Designing an antibody against ribosomal protein S23

A phenylalanine on a helix offers its ring to several antibody side chains at this site on 30S ribosomal protein S23, from the Bacteroidota/Chlorobiota group. Every structure and binding outcome here comes from computation, not experiment.

Target sequence: MFILKQKIGAFSKDYSLKDQIRRAAVSVLLNISEGFCRKTHKEFKQFLFFAHGSLGEIQSALYVALDQEYISQKIFKEIYEKCEEDSKKISGLIKSL

Starting antibody Fv: VH: QVQLVQSGAEVKKPGSSVKVSCKASGGSISKYPVSWVRQAPGQGLEWMGWIVPEYDVTNYAQKFQGRVIITADESSNTAYMELNSLKSEDTAVYYCAKEKERPGPHYYGSLKLDFAIWGQGTMVTVSS VL: DIVLTQTPLSLPVSLGDQASISCRSSQSIVNVYGKTLLHWYLQKPGQSPKLLIYKVSNRASGVPDRFSGSGSGTDFTLKISRVEAEDLGVYFCSQVGQRPIVTFGAGTKLELK

This is the structural model for those sequences.
Amino acid sequence: MFILKQKIGAFSKDYSLKDQIRRAAVSVLLNISEGFCRKTHKEFKQFLFFAHGSLGEIQSALYVALDQEYISQKIFKEIYEKCEEDSKKISGLIKSL
Amino acid sequence: QVQLVQSGAEVKKPGSSVKVSCKASGGSISKYPVSWVRQAPGQGLEWMGWIVPEYDVTNYAQKFQGRVIITADESSNTAYMELNSLKSEDTAVYYCAKEKERPGPHYYGSLKLDFAIWGQGTMVTVSS
Amino acid sequence: DIVLTQTPLSLPVSLGDQASISCRSSQSIVNVYGKTLLHWYLQKPGQSPKLLIYKVSNRASGVPDRFSGSGSGTDFTLKISRVEAEDLGVYFCSQVGQRPIVTFGAGTKLELK
Repeated sequence: MFILKQKIGAFSKDYSLKDQIRRAAVSVLLNISEGFCRKTHKEFKQFLFFAHGSLGEIQSALYVALDQEYISQKIFKEIYEKCEEDSKKISGLIKSL
Repeated sequence: QVQLVQSGAEVKKPGSSVKVSCKASGGSISKYPVSWVRQAPGQGLEWMGWIVPEYDVTNYAQKFQGRVIITADESSNTAYMELNSLKSEDTAVYYCAKEKERPGPHYYGSLKLDFAIWGQGTMVTVSS
Repeated sequence: DIVLTQTPLSLPVSLGDQASISCRSSQSIVNVYGKTLLHWYLQKPGQSPKLLIYKVSNRASGVPDRFSGSGSGTDFTLKISRVEAEDLGVYFCSQVGQRPIVTFGAGTKLELK
């Protein structure tokens, strides 16, 4: 999460897109935290699944940011690949439950 | 393109259960939700729930919580909806429906549920 | 729960008329990502529903440009610029909530005078 916060700060003038990415990043953290508080594997899986979706929302918004030239290809690739890594970890955890 | 074919019409007695199948062709059901929507005669559409088969993640409408069980079998590419403790007001056409698969990042938890693909519907009649 | 109210419930028209159908939500349906997942469907007699408009204003594949969607916040509109016979049937709006859950409006029947 803190990595997304650092990279998103480069969007200083597009408040709508920046806000969308920030909300998606916060949603990842909230869903993972909520999942850890649940008593059943079924509930935990649901919150992990929502966190997985929030990572996808970040990745989709990154394409818009790249197309608008708000971020460099280097920054785009760095954040996008981190989202991919986290998504794979969450997917593996869901399947193990 | 993905097509959904549902099982045939059923006549049931009150208190019994029904299980409707929804077989997909032209694409896998595994990564994207399969939703179930019903429509009583002359009435509107009512969403019942969805499943994402790969993860066995389900979500049910509050009205059906405790009576509906949505499952899937990835090996047969088929989703199922089971409704228990049937009443006459459960008489309806039951549809399965899906959103289109989209290229790009992992959308499994960021669902849009714009149902572009529908089964043909299954009439379930509950009568004494 | 969010309630979608469609008006009118019945809309008699002549072919070639402009038609306008309203869908109002009981509260804002903008999600946590800033997106509005409001969709429109047409159901012709004896058929499954068909997606017309997704995310307020985007036409689904194969949908003619005489169909348009608009709106924001709680008020949404589907317009048909020139009604054709194939457009007759029942129109439903839907919204997708946070968990996600789906709610449909009660429907608007577009029928000949």

Numbering is sequential along each chain. Antibody residues are marked heavy or light, and all others belong to the target. Initially, heavy CDR-H2 gathers around that ring, Phe49, while heavy CDR-H3 and light CDR-L1 meet at Glu57. Each trial modifies the running best, which changes only when a variant beats it.

If we change heavy histidine 106 to proline, tyrosine 108 to phenylalanine and serine 110 to aspartate, plus light tyrosine 33 to phenylalanine, do we lose affinity? Yes, predicted affinity falls sharply. No reliable pose emerges. Heavy Ser110 originally hydrogen-bonds to Glu57, which could repel an aspartate, and phenylalanine lacks the hydroxyl light Tyr33 offers Ser54. No single substitution can be blamed.

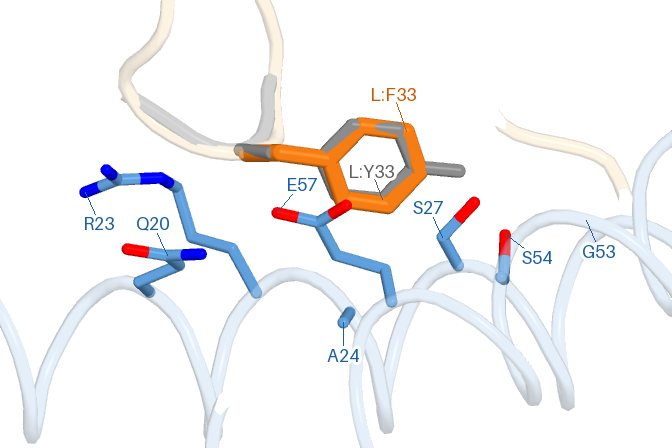
Light tyrosine 33 to phenylalanine near Ala24, Ser54 and Glu57, with the old side chain gray, the new one orange and target residues blue. Dashes in these pictures mark polar contacts in a single prediction; only those that persist from model to model count as bonds in the text.

Does light tyrosine 33 to leucine make this a better binder? No, a worse one, by prediction. The tyrosine rests against Ala24, Ser54 and Glu57 and hydrogen-bonds to Ser54. Leucine cannot make that bond, which may matter in this setting, but the variant's pose is too uncertain to tell.

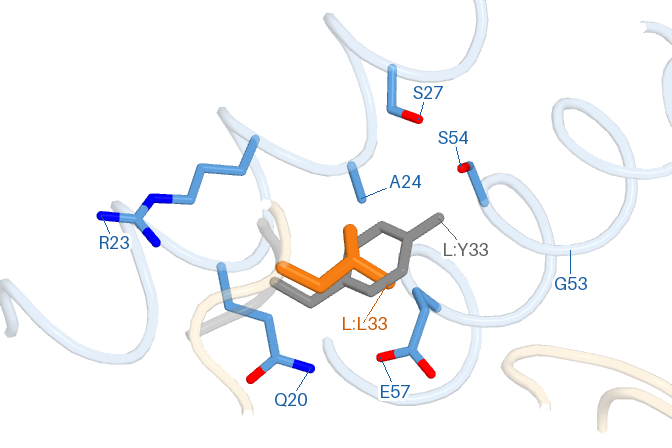
Light tyrosine 33 to leucine near Ala24, Ser54 and Glu57.

Good or bad for binding: heavy histidine 106 to proline with light tyrosine 33 to leucine? Very bad, as modelled. Heavy His106 only grazes His52 and Gly56. Proline restricts the backbone and seems to deepen the loss here, though again there is no dependable pose to explain it.

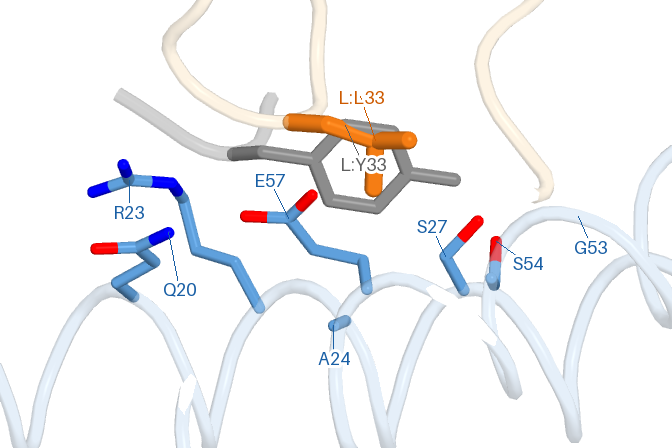
Light tyrosine 33 to leucine beside Ala24, Ser27 and Ser54.

Verdict on light lysine 35 to glutamine with light proline 100 to tyrosine? Strongly beneficial in prediction, and both are carried forward. In CDR-L3, light Tyr100 packs against Phe50, which proline hardly reached, and light Arg99 settles against Phe47. Light Gln35 replaces a salt bridge to Glu57 with a hydrogen bond, while heavy Lys112 gains a salt bridge there. Better coverage of the aromatic rings plausibly helps, but the pair shares the credit.

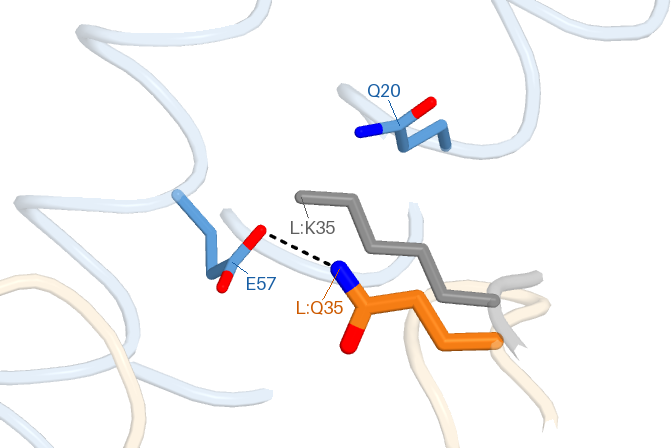
Light lysine 35 to glutamine near Gln20 and Glu57.

Is weaker binding expected from heavy proline 103 to glycine with light isoleucine 29 to valine, valine 32 to leucine and tyrosine 33 to leucine? No, better binding is predicted, and all four join the running best. The first two positions make no lasting target contact. Light Leu32 meets Leu30, replacing a backbone hydrogen bond to Arg23, and light Leu33 lies against Ala24 and Ser27. Light Arg99 gains a salt bridge to Glu43, although light Gln35 loses its bond to Glu57. The leucine at light 33 hurt earlier, so its effect apparently depends on its surroundings.

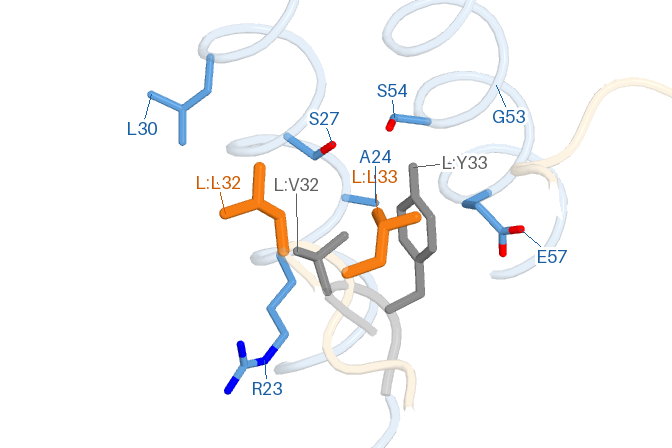
Light tyrosine 33 to leucine and valine 32 to leucine near Ala24, Ser27 and Leu30.

Is heavy arginine 102 to lysine worth synthesizing for its predicted binding? Probably not; computed binding looks unchanged. Both side chains are positive, and neither holds a steady contact with the target. Arginine stays.

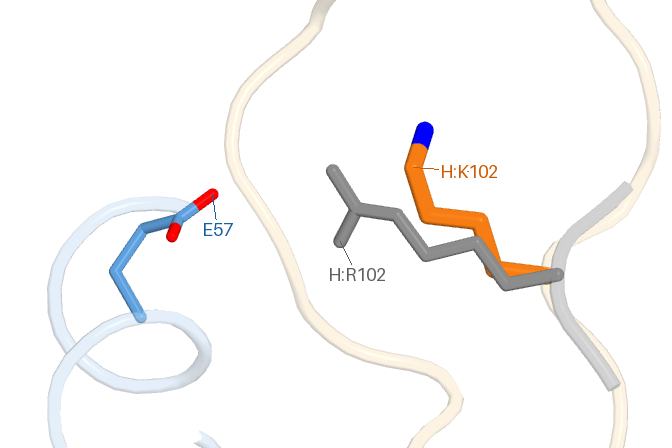
Heavy arginine 102 to lysine near Glu57.

If we change light leucine 33 to histidine and light tyrosine 100 to methionine, do we lose affinity? Yes, computed affinity falls. Light His33 hydrogen-bonds to Ser27 and Glu57, and light Met100 still touches Phe50. However, heavy Ser110 loses its backbone hydrogen bonds with Gly53 and Glu57. The new polar contacts may come at the expense of how CDR-H3 sits.

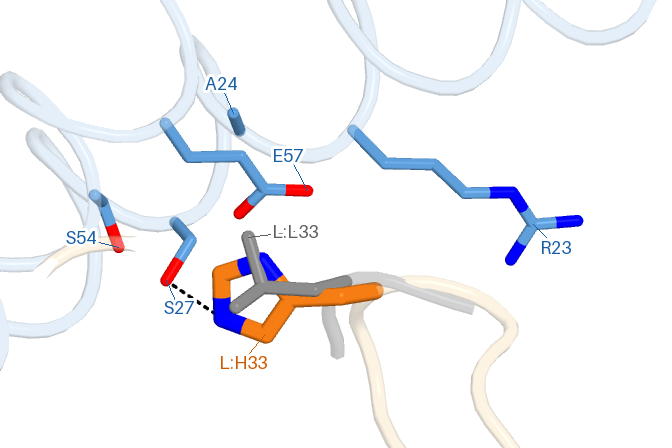
Light leucine 33 to histidine near Ser27, Ser54 and Glu57.

Do heavy asparagine 59 to arginine and heavy arginine 102 to histidine make a better binder? No, a much worse one is predicted. Heavy Arg59 keeps the hydrogen bond to Gln46 and adds packing there, while heavy 102 remains out of steady contact. Light Arg99 loses its bonds to Glu43 and Gln46, perhaps displaced by a second long, positive side chain.

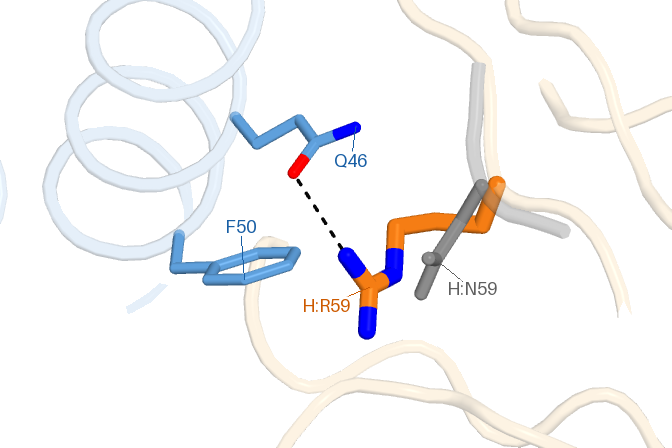
Heavy asparagine 59 to arginine near Gln46 and Phe50.

Good or bad for binding: heavy lysine 100 to arginine, tyrosine 108 to proline and glycine 109 to serine, with light arginine 99 to tyrosine? Bad, in the prediction. The three heavy positions contact the target much as before. Light Tyr99 retains Phe47 but gives up the arginine's contacts with Glu43, Gln46 and Phe50. That loss may outweigh removing a positive charge near Arg38, though this trial cannot isolate it.

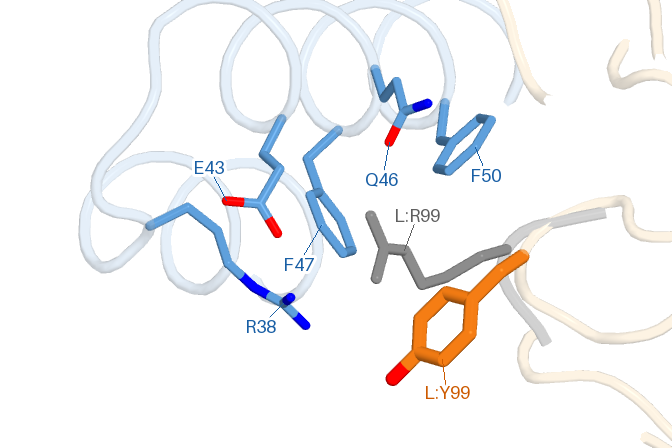
Light arginine 99 to tyrosine among Arg38, Glu43, Gln46, Phe47 and Phe50.

Verdict on heavy tyrosine 55 to lysine? Detrimental to predicted binding. The tyrosine packs against Phe49, Ser91, Ile94 and Lys95 and hydrogen-bonds to Ser91. Lysine keeps only Phe49 and Ile94, and heavy Glu54 loses its salt bridge to Lys95. A flexible, positive side chain probably suits this largely nonpolar patch poorly, especially beside another lysine.

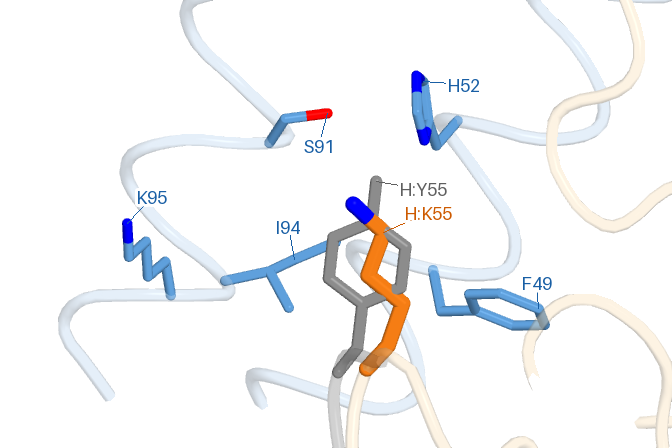
Heavy tyrosine 55 to lysine near Phe49, Ile94 and Lys95.

Is the heavy serine 110 to asparagine variant expected to bind less well than the running best? Yes, weaker binding is predicted. Asparagine still hydrogen-bonds to Glu57, but the backbone bonds with Gly53 and Glu57 disappear, as does the salt bridge from heavy Lys112. The smaller serine probably lets the loop lie closer to the helix.

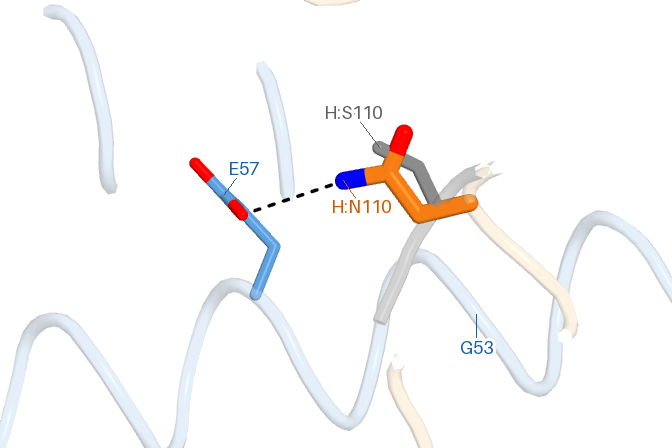
Heavy serine 110 to asparagine beside Gly53 and Glu57.

Is heavy histidine 106 to proline with light leucine 33 to phenylalanine worth synthesizing? No, it is predicted to bind far worse. Heavy Pro106 gives up the histidine's packing on Tyr63 and finds no steady replacement. Light Phe33 leaves Ser27 and leans on Arg23, Ala24 and Glu57. Heavy Ser110 again loses its backbone bonds, suggesting crowding around Glu57.

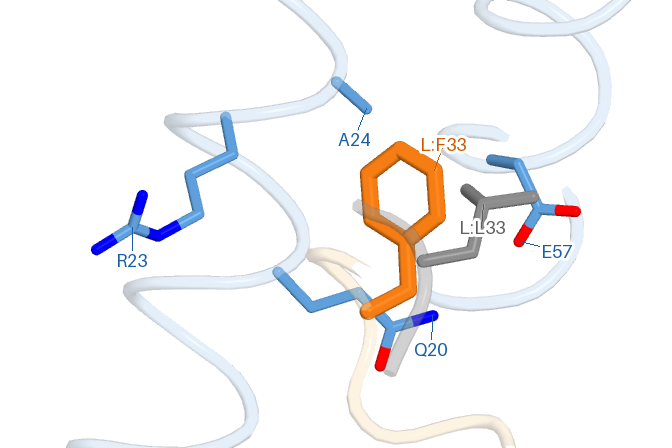
Light leucine 33 to phenylalanine near Arg23, Ala24 and Glu57, with the old binder laid onto the new pose.

If we change heavy tyrosine 108 to aspartate and serine 110 to methionine, plus light leucine 32 to isoleucine and tyrosine 100 to glycine, do we lose affinity? Yes, modelled affinity drops. Heavy Asp108 leaves His52, and heavy Met110 rests on Gly53 without the serine's hydrogen bonds. Light Ile32 and light Gly100 merely brush Leu30 and Phe50, respectively. Any of these losses could contribute.

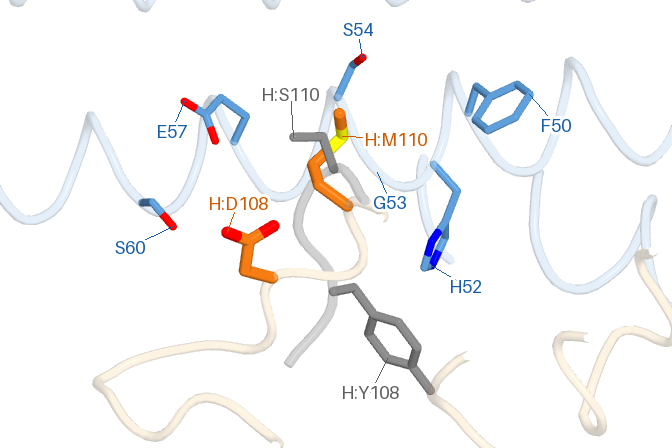
Heavy serine 110 to methionine and tyrosine 108 to aspartate near His52, Gly53 and Glu57.

Does heavy tyrosine 55 to phenylalanine make a better binder? No, predicted binding is about the same, so tyrosine stays. The ring still packs against Phe49, Ser91, Ile94 and Lys95, and only the hydrogen bond to Ser91 goes. Taken with the lysine result, this suggests that the ring matters more than its hydroxyl.

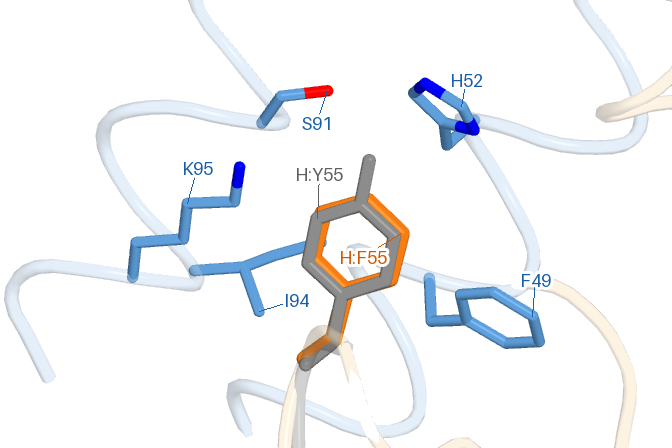
Heavy tyrosine 55 to phenylalanine near Phe49, Ser91, Ile94 and Lys95.

Good or bad for binding: heavy glycine 109 to tyrosine and leucine 111 to isoleucine, with light glutamine 35 to leucine and tyrosine 100 to isoleucine? Very bad, as computed. The isoleucines preserve contact with Phe49 and Phe50, and light 35 loses only a faint touch on Glu57. Heavy Tyr109 adds bulk without useful packing, and heavy Ser110 loses its backbone bonds. The ring may push the loop off the helix, though it is only one of four changes.

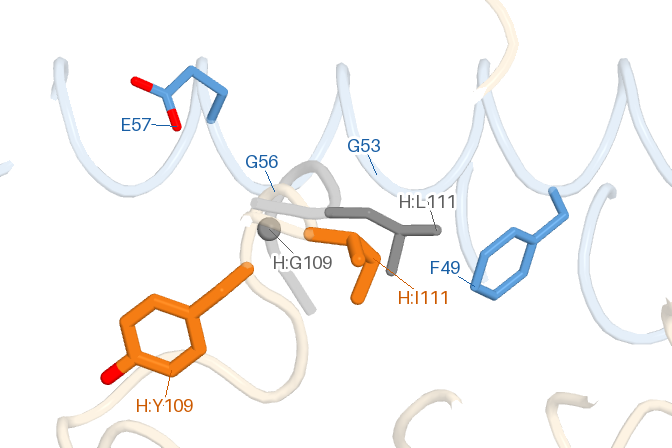
Heavy glycine 109 to tyrosine and leucine 111 to isoleucine near Phe49, Gly53 and Gly56.

Verdict on heavy histidine 106 to proline alone? Beneficial by prediction, and it enters the running best. Proline trades Tyr63 for packing against Gly56 and Gln59. Heavy Tyr108 gains contact with both, including a hydrogen bond to Gln59, and heavy Arg102 bonds to Ser60. Proline may hold the loop in a favorable shape, but only in suitable surroundings: the same design with light Phe33 fared far worse, which points to that ring as the earlier problem.

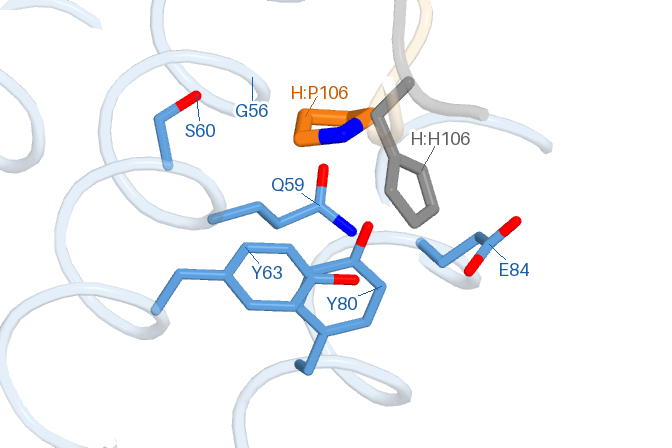
Heavy histidine 106 to proline near Gly56, Gln59 and Tyr63.

Is weaker binding expected from heavy tyrosine 55 to tryptophan with heavy tyrosine 108 to glycine? Yes, much weaker binding is predicted. Heavy Trp55 reaches His52 but loses Lys95 and the hydrogen bond to Ser91. Heavy Gly108 abandons His52, Gly56, Gln59 and Ser87. Salt bridges from heavy Glu54 to Lys95 and heavy Arg102 to Glu57 also vanish. Either substitution, or both, could be responsible.

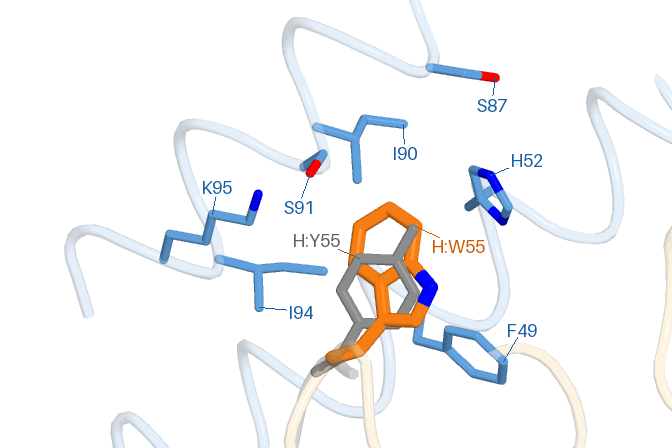
Heavy tyrosine 55 to tryptophan near Phe49, His52, Ser91 and Ile94.

Is a variant with light leucine 33 to serine, glycine 34 to glutamate, arginine 99 to phenylalanine and tyrosine 100 to methionine worth synthesizing? No, its predicted binding is far worse. It alters side chains that contact Ala24, Ser27, Glu43, Gln46, Phe47 and Phe50, and adds a charge near Arg23. With no trustworthy pose, the cause remains unresolved.

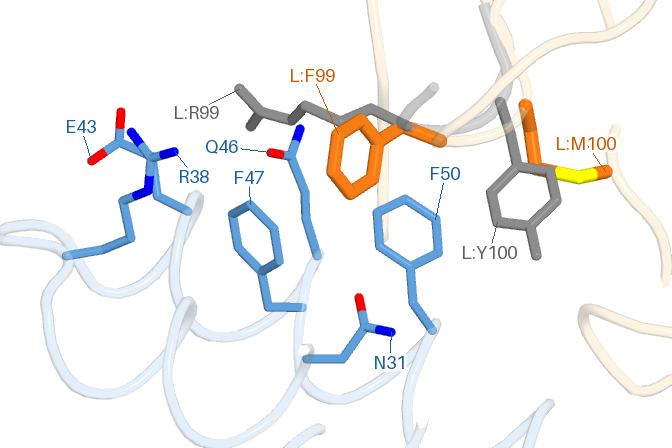
Light arginine 99 to phenylalanine and tyrosine 100 to methionine near Glu43, Phe47 and Phe50.

The best design overall has a confidently modelled interface and is predicted to bind far better than the start. It carries heavy proline 103 to glycine and histidine 106 to proline, plus light isoleucine 29 to valine, valine 32 to leucine, tyrosine 33 to leucine, lysine 35 to glutamine and proline 100 to tyrosine.

Final sequence: VH: QVQLVQSGAEVKKPGSSVKVSCKASGGSISKYPVSWVRQAPGQGLEWMGWIVPEYDVTNYAQKFQGRVIITADESSNTAYMELNSLKSEDTAVYYCAKEKERGGPPYYGSLKLDFAIWGQGTMVTVSS VL: DIVLTQTPLSLPVSLGDQASISCRSSQSVVNLLGQTLLHWYLQKPGQSPKLLIYKVSNRASGVPDRFSGSGSGTDFTLKISRVEAEDLGVYFCSQVGQRYIVTFGAGTKLELK

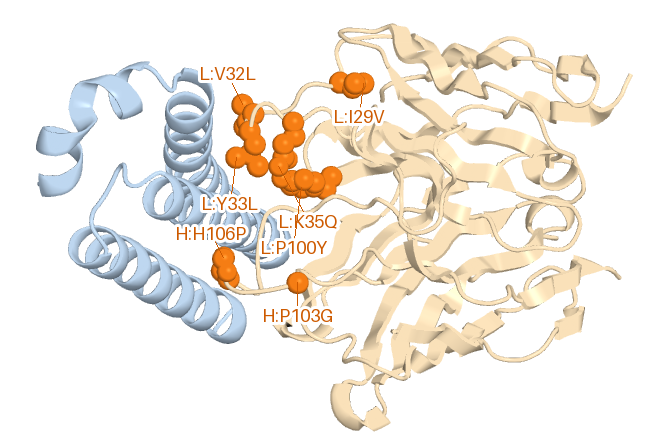
The whole final complex, with the target pale blue, the binder pale orange and side chains that differ from the start as orange spheres.

For this target, the predictions favor covering the aromatic patch. Phe49 takes tyrosine or phenylalanine at heavy 55, supported by heavy Val52, Val57 and Leu111. Phe47 and Phe50 are covered by light Arg99 and Tyr100, with the arginine also reaching Glu43 and Gln46.

Along the helix at Gly53, Gly56 and Glu57, they favor a close-fitting CDR-H3: proline at heavy 106, tyrosine at heavy 108, and small residues at heavy 109 and 110. Heavy Arg102 and Lys112 supply positive partners for Glu57, and heavy Glu54 pairs with Lys95. Leucine at light 33 suits Ala24 and Ser27 once the accompanying changes are present.

The predictions advise against lysine at heavy 55, a larger side chain at heavy 110 and phenylalanine at light 33. More tentatively, they warn against any change that strips the polar contacts of light Arg99 or the backbone bonds of heavy Ser110.